Mutations in a minibinder against the imidazole glycerol phosphate synthase amidotransferase subunit

The target is the amidotransferase subunit of imidazole glycerol phosphate synthase from Campylobacterales.

Target sequence: MDHLKANGMDIAVKTFASSGKPLLGICLGMQLLFDSSEEFGSTQGLGLIPGEVVTFDKSKFDHPLKVPHMGWNELFQQPVGADLSVCPLFDGLAKEFYLYFVHSYHAVCNDKYAIGKTHYGYEFVSAVQNGNIYGIQPHPEKSHENGLKIIENFSKL

Starting binder sequence: SREELLRMQEELGRLVDRAEETDDPAERRRLAEEIARRGAELLRALAGDEDDEEAPVVPAAIEEGRVASFFAAPGRRRRRQ

Backbone model:
Amino acid sequence: MDHLKANGMDIAVKTFASSGKPLLGICLGMQLLFDSSEEFGSTQGLGLIPGEVVTFDKSKFDHPLKVPHMGWNELFQQPVGADLSVCPLFDGLAKEFYLYFVHSYHAVCNDKYAIGKTHYGYEFVSAVQNGNIYGIQPHPEKSHENGLKIIENFSKL
Amino acid sequence: SREELLRMQEELGRLVDRAEETDDPAERRRLAEEIARRGAELLRALAGDEDDEEAPVVPAAIEEGRVASFFAAPGRRRRRQ
Repeated sequence: MDHLKANGMDIAVKTFASSGKPLLGICLGMQLLFDSSEEFGSTQGLGLIPGEVVTFDKSKFDHPLKVPHMGWNELFQQPVGADLSVCPLFDGLAKEFYLYFVHSYHAVCNDKYAIGKTHYGYEFVSAVQNGNIYGIQPHPEKSHENGLKIIENFSKL
Repeated sequence: SREELLRMQEELGRLVDRAEETDDPAERRRLAEEIARRGAELLRALAGDEDDEEAPVVPAAIEEGRVASFFAAPGRRRRRQ
């Protein structure tokens, strides 16, 4: 976040978000959407989605796993809103599909913002939406066809 | 073409990897700028050329030696329902 502020990028991102046009944060970009993050010593985030970013709690792992979470894993779509709609970002994708993950921290937020969840030792939120603001923890640019579909869906919002 | 879009996606992924691997802050900044340009190109290609005036801005930033990537949607065609 401090580097973002030094470049004026925090203002640019917040200004764009307030325009109502779709915004998507990827990996660290998703984490920065929240109020705070443990990754850099309780650094303040952009505050665009209520929540926080915490390290994986190894004591909760259901079997021995390494951090960072690195590799292909499934994102499980979560119904959005009261109408349980499919998120437009995932249009044309299966209810669960593989994407490439590489991260040591994950979001904690109210389930109403969760559009995707993933299991790595325990379940965590791997994709979020708050209005026009989207975030995904995996890297669509590294995720072959599934990732390209997500970028395509985003480009058409 | 779909093959061309996949090549653009792969190149973007390689740029992100390189930006996170390098220890040189100047190279990271240069790569962040390239990531933003290439991401915007990919978004334009996926959205179709007929989107209007402004290319989408895809900000990228370096935070503690990590790349934060954001995609910003192009100007949405207002008449599509």

All structures and binding effects described here are predicted by computation, and none is measured in the laboratory.

Round 1 applies L43V/F70D to the starting binder, which serves as the first reference. Binder L43, in helix 2, rests on target F154 and S155, while F70, in strand 2, lies among target V13, L23, G25, G29, L32 and L46. Predicted binding is sharply reduced, and the reference stays. No reliable pose emerges. Burying a short, charged aspartate in this nonpolar pocket is probably costly, although L43V may contribute.

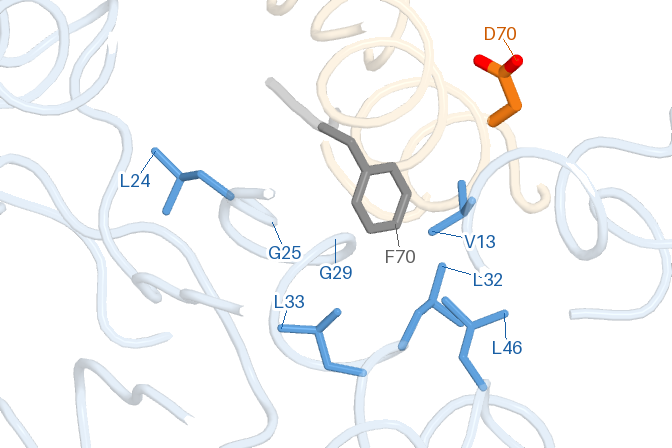
F70D overlaid on the reference pose near target V13, L32 and L46, with the old side chain gray, the new one orange and target residues blue. Only one of the repeated predictions is pictured each time, with dashes for its possible hydrogen bonds; the text follows the consensus of the predictions, so the two can differ.

Round 2 tests L6V/F70H. Binder L6, in helix 1, touches target E145 and L148, and F70 occupies the same pocket. The pair is predicted to impair binding severely and is discarded. Again the model cannot place the binder with confidence. Histidine's polar ring may fit the pocket poorly, or valine may be too short to reach its partners.

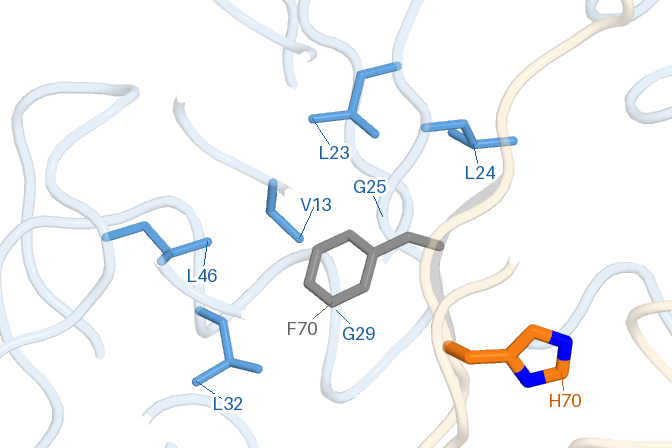
F70H beside target V13, L23, L32 and L46.

Round 3 combines G13I/F70D, replacing a helix 1 glycine that only grazes target E141 and K142 along with the pocket phenylalanine. This variant is far less likely to bind, by the model, and is dropped. It also lacks a dependable pose. The aspartate shared with round 1 is the likeliest cause, though it is never tested alone.

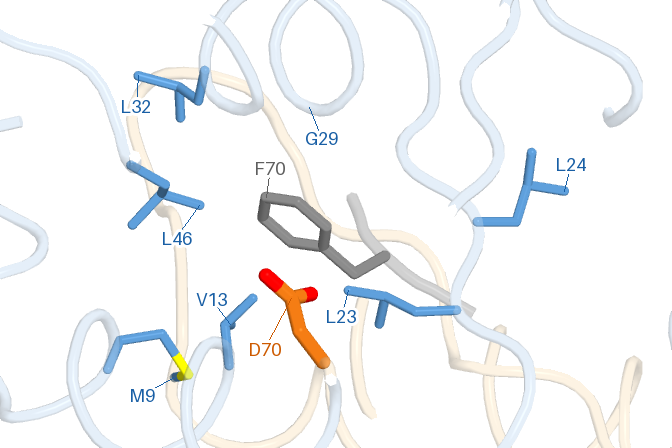
F70D overlaid on the reference pose near target M9, V13, L23 and L32.

In round 4, R76P replaces a loop arginine that lies against target L157 and hydrogen bonds to its backbone. Predicted binding is essentially unchanged, so the reference stands. Proline makes no lasting target contact, which suggests that this peripheral interaction matters little.

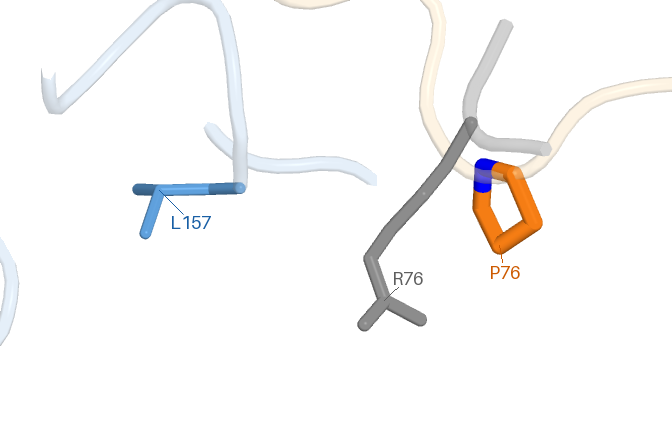
R76P near target L157.

Round 5 introduces V16K/F71I. Binder V16, in helix 1, skims target H139, E141 and K142. F71, in strand 2, pairs with the backbone of target L24 and contacts L24, I26, I151 and F154. The mutations are predicted to diminish binding and are not kept. K16 forms a salt bridge with target E141 and I71 preserves the backbone pairing, but both I71 and binder L42 lose target I151. Thinner hydrophobic packing may outweigh the new charge pair.

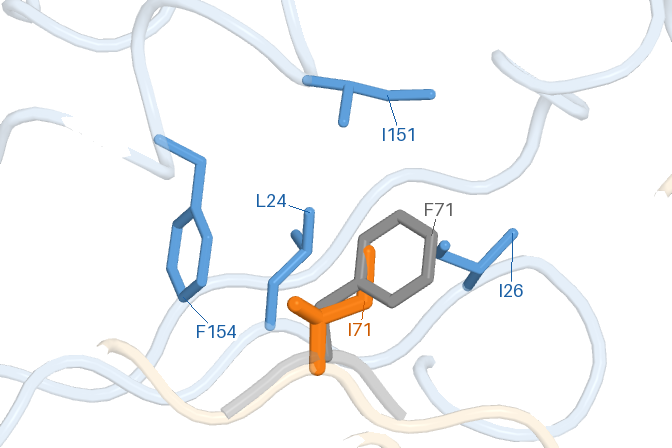
F71I among target L24, I26, I151 and F154.

Round 6 makes E63H in strand 1, where the glutamate hydrogen bonds to the backbone of target M1 through L4 and touches M1 and F40. The mutation is predicted to improve binding and gives the new reference. H63 instead lies against target L32 and F40. Binder A61 moves from target L4 to M9, and binder P59 reaches target V13. A largely neutral ring plausibly suits this nonpolar surface better than a carboxylate does.

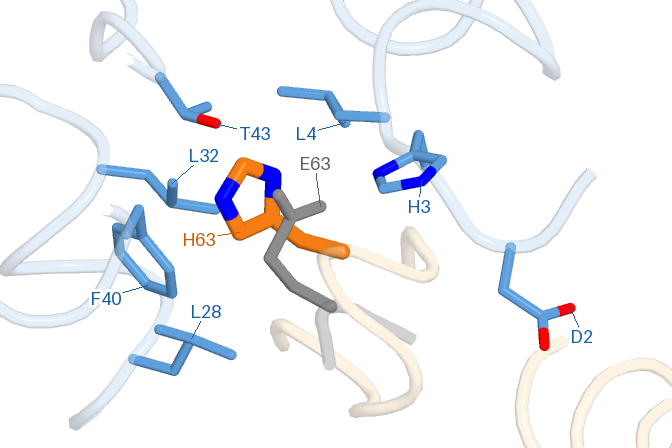
E63H near target H3, L4, L32 and F40.

Round 7 examines V16I/L46H. Binder V16 now touches target E141 and K142, and L46, in helix 2, contacts target L148, I151 and E152. Predicted binding is reduced, and the pair is set aside. H46 keeps the same neighbors, I16 retains only target E141, and binder Q9 and L12 lose packing on target H144 and E141, respectively. A bulky polar ring between the helices may disturb their seating, but the mutations cannot be separated.

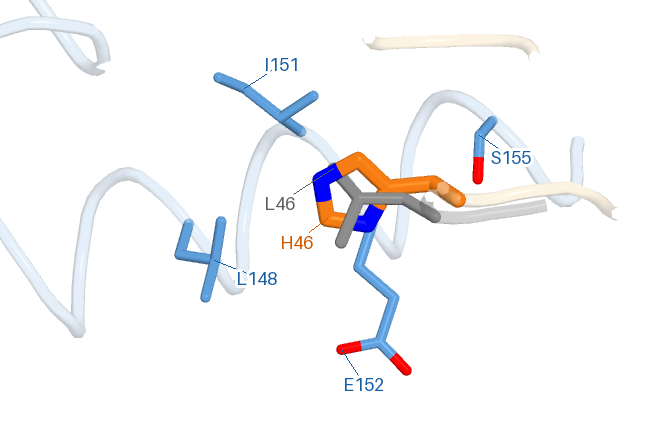
L46H beside target L148, I151 and E152.

Round 8 tests R28K/E64D. Binder R28, in helix 2, has no persistent target contact, while the loop residue E64 leans on target F40. The model finds no appreciable change in binding, and the reference is retained. K28 remains out of contact, and D64 only brushes target H3 and F40. Both mutations conserve charge at positions that seem to contribute little.

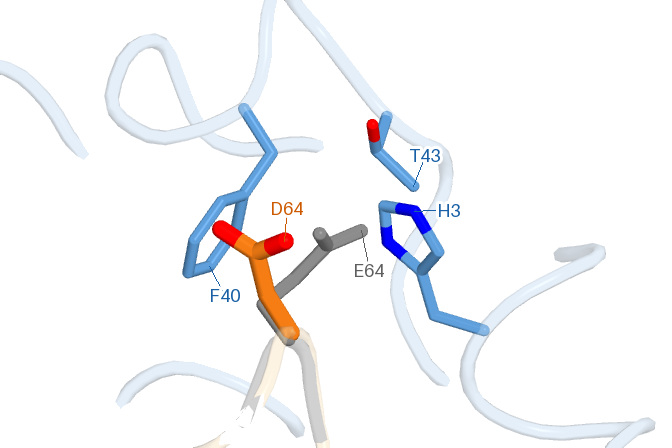
E64D near target H3, F40 and T43.

Round 9 brings in D17S/L42Y. Binder D17, in helix 1, forms a salt bridge with target K142, and L42, in helix 2, touches target I151. The variant is much less likely to bind, by the model, and is rejected. S17 makes only a hydrogen bond to target K142, and Y42 spreads across target L148 and I151. Binder Q9 loses its backbone partner, target P140, and gains the backbone of target L148. The lost charge pair, displacement by the larger tyrosine, or both could be responsible.

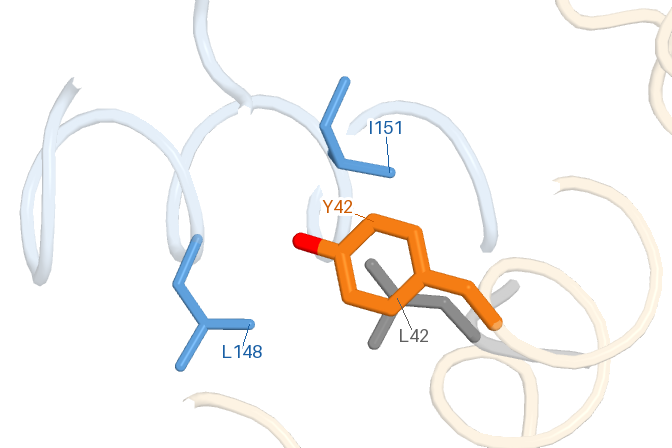
L42Y against target L148 and I151.

Round 10 makes R2A, at a helix 1 arginine that forms salt bridges with target E145 and E152 and lies on L148. This single mutation is predicted to impair binding greatly and is not adopted. Alanine holds no target contact, the pose shifts, and binder V16, L46 and P59 all lose packing. The arginine appears to anchor the helix to the target's acidic residues.

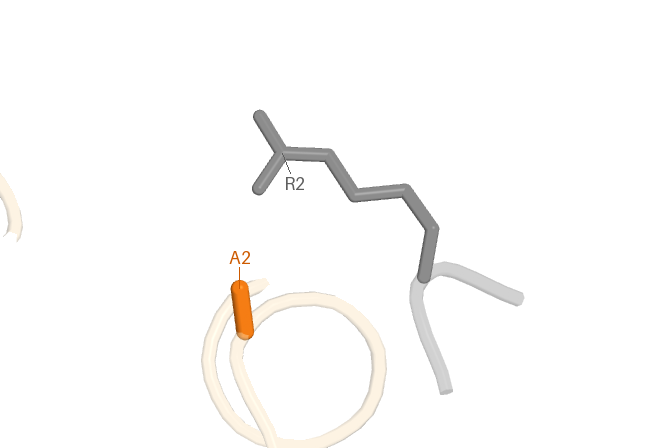
R2A, with the earlier binder overlaid on the new pose and no target residue close enough to draw.

Round 11 combines A61E/S69L. Binder A61, in strand 1, touches target M9, and S69, in strand 2, pairs with the backbone of target I26. Together they are predicted to boost binding, and the variant becomes the reference. E61 hydrogen bonds to target N7, while L69 keeps the backbone pairing and adds packing on target I26. Binder F70 also reaches target M9. Nonpolar cover over the paired strands is a plausible benefit, though either mutation could supply the gain.

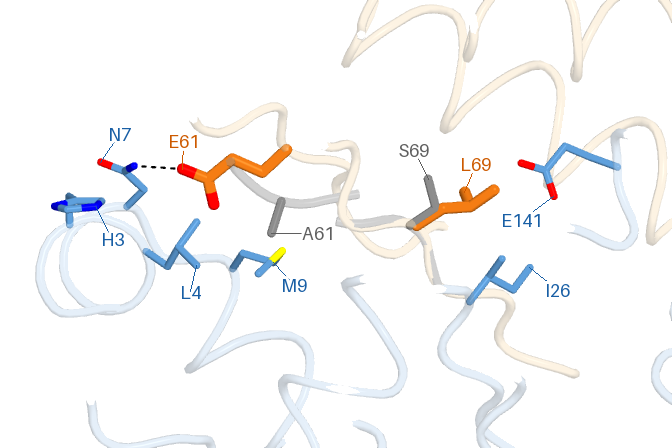
A61E/S69L near target N7, M9 and I26.

In round 12, F70K replaces the ring that now contacts target M9, V13, L23, G25 and G29. Predicted binding is about the same, and phenylalanine stays. K70 only lightly touches the pocket, including target L23, L32 and L46, while binder L42, A47 and R76 gain contacts elsewhere. The contacts do not readily explain this tolerance. A long, flexible lysine may keep its charge out of the pocket as aspartate and histidine cannot do with their polar groups, or the improved reference may be more forgiving.

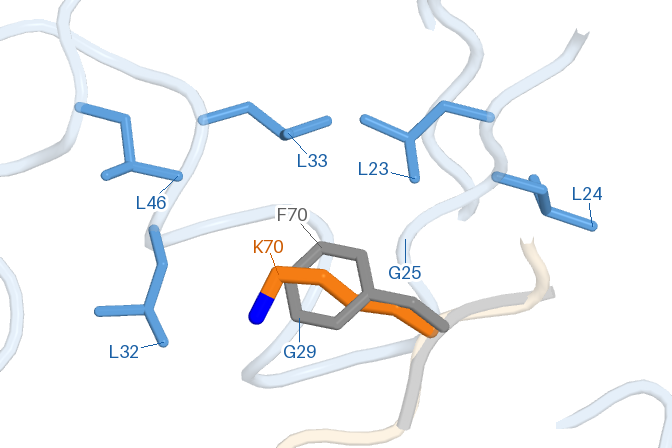
F70K among target L23, G25, G29, L32 and L46.

Round 13 tests L46A/A68I. Binder L46 contacts target L148, I151 and E152, and A68, in strand 2, touches target L28. Predicted binding is improved, and both mutations enter the reference. I68 spans target M9, L28 and L32, whereas A46 keeps only target E152. Binder L5 and L42 gain target L148 and I151, respectively, and the backbone of binder A47 hydrogen bonds to target S155. Isoleucine probably fills a hydrophobic gap, and alanine may let the helices settle closer, but neither effect is isolated.

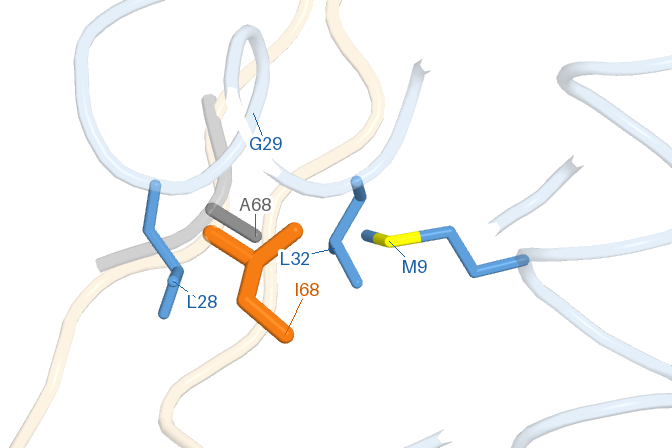
A68I against target M9, L28 and L32.

Round 14 makes A73L in strand 2, where alanine pairs with the backbone of target P22 and touches P22 and F154. The mutation leaves predicted binding effectively unchanged and is not carried forward. Leucine extends to target S155 and L157, but binder V16 loses target E141, and binder E54 loses its salt bridge with target K21. The gains and losses may cancel.

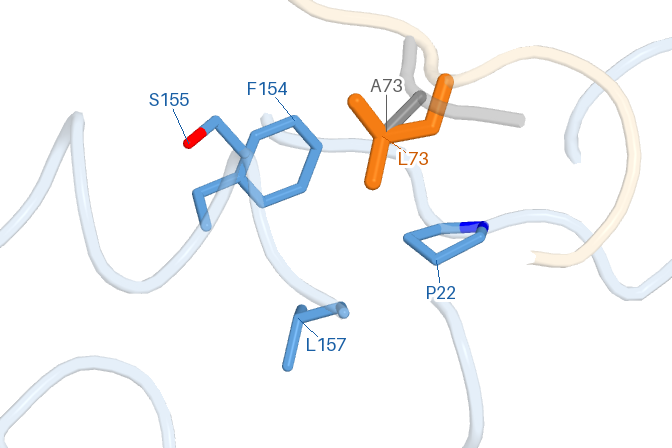
A73L near target P22, F154, S155 and L157.

Round 15 introduces L6S/L43H. Binder L6 lies on target H144, E145 and L148, and L43 on target F154 and S155. By the model, this variant is less likely to bind, so the reference holds. S6 scarcely reaches target L148, while H43 keeps the leucine's partners. Lost packing at position 6 is a likely cause, although the more polar histidine may also cost something.

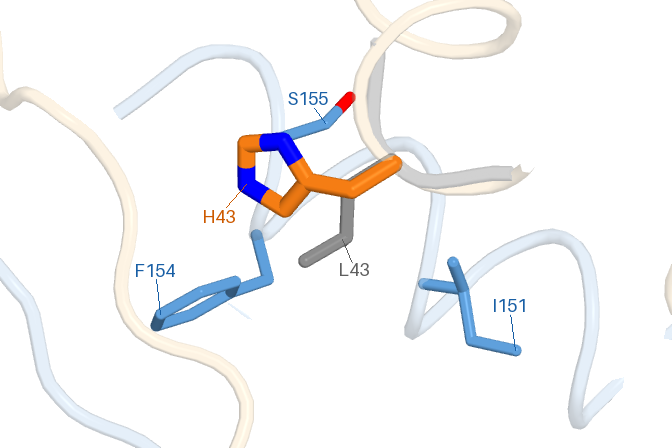
L43H beside target I151, F154 and S155.

Round 16 examines L6R/A72G, replacing the same leucine and a strand 2 alanine that touches target F16. Predicted binding barely moves, and neither mutation is kept. R6 lies along target H144 and L148, hydrogen bonds to H144 and forms a salt bridge with E145. G72 makes only glancing contacts. Arginine's long chain seems able to stand in for leucine, which the shorter valine and serine may not.

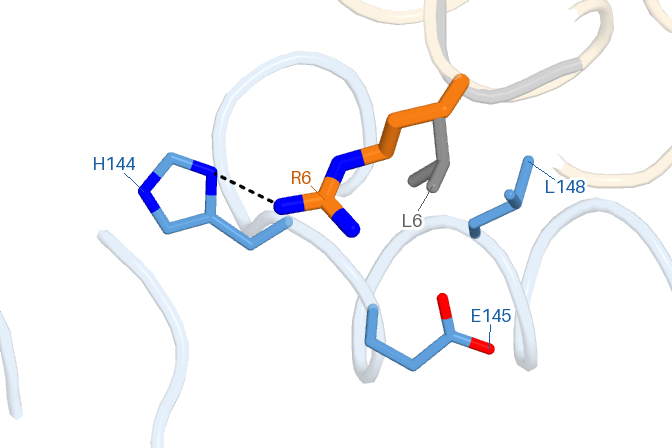
L6R beside target H144, E145 and L148.

Round 17 pairs A72G/A73L, at the alanines touching target F16 and target P22 and F154, respectively. Predicted binding is again roughly unchanged, and the reference remains. G72 loosens the contact with target F16, while L73 preserves the backbone pairing and adds target S155. Side-chain size appears to matter little here.

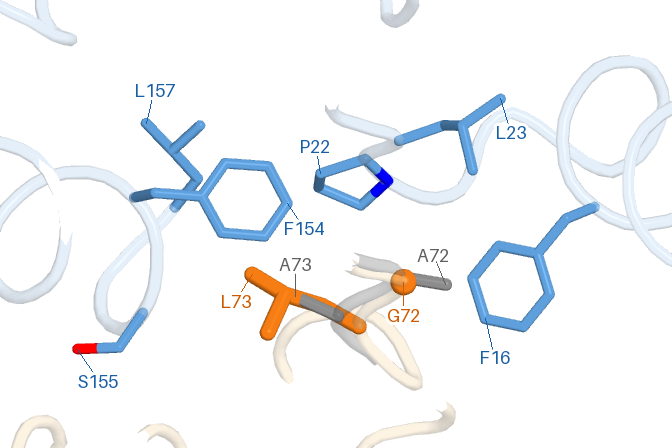
A72G/A73L near target F16, P22, F154 and S155.

Round 18 tests L5I/Q9N in helix 1. Binder L5 touches target L148, while Q9 hydrogen bonds to the backbone of target P140 and H144 and contacts E141, H144 and L148. The predicted effect on binding is negligible, and the pair is not retained. I5 still meets target L148, and the shorter N9 keeps only target P140 and E141, which apparently suffices.

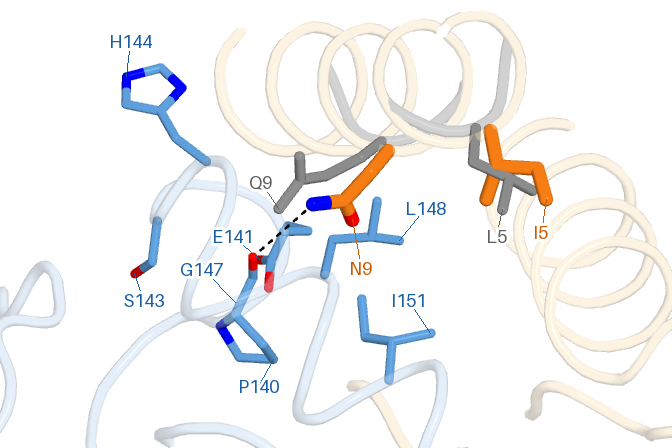
L5I/Q9N near target P140, E141, H144 and L148.

The best design is the reference from round 13, carrying L46A/A61E/E63H/A68I/S69L. It has a confidently modelled interface and is far more likely to bind, by the model, than the starting binder. In this model E61 rests on target M9, and H63 no longer shows a steady target contact.

Final binder sequence: SREELLRMQEELGRLVDRAEETDDPAERRRLAEEIARRGAELLRAAAGDEDDEEAPVVPAEIHEGRVILFFAAPGRRRRRQ

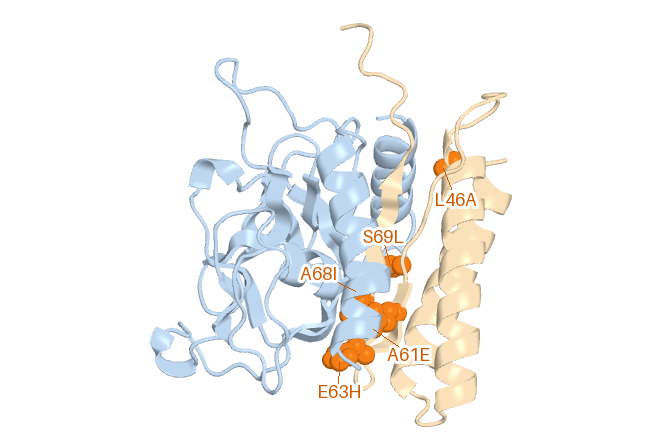
The final complex, with the target pale blue, the binder pale orange and the side chains that differ from the start as orange spheres.

Overall, the predictions favor a binder whose strand pairs, through positions 69, 71 and 73, with the backbone of target I26, L24 and P22. Hydrophobic side chains suit this strand: isoleucine at 68 for target M9, L28 and L32, leucine at 69 for target I26, and phenylalanine at 71 for target I151 and F154. Position 70 accepts phenylalanine or, in a later reference, lysine. Histidine is preferred to glutamate at 63, while binder positions 28, 64, 72, 73 and 76 tolerate the changes tried.

On the helices, the clearest predicted requirement is binder R2, facing target E145 and E152. The favored designs also keep a long side chain at 6 over target L148, aspartate at 17 opposite target K142, and leucines at 42 and 43, with room for alanine at 46. The predictions argue directly against removing R2. With less certainty, because these mutations come in pairs, they also disfavor aspartate or histidine at 70, a smaller residue at 6 or 71, loss of the charge at 17, and polar rings at 42, 43 or 46.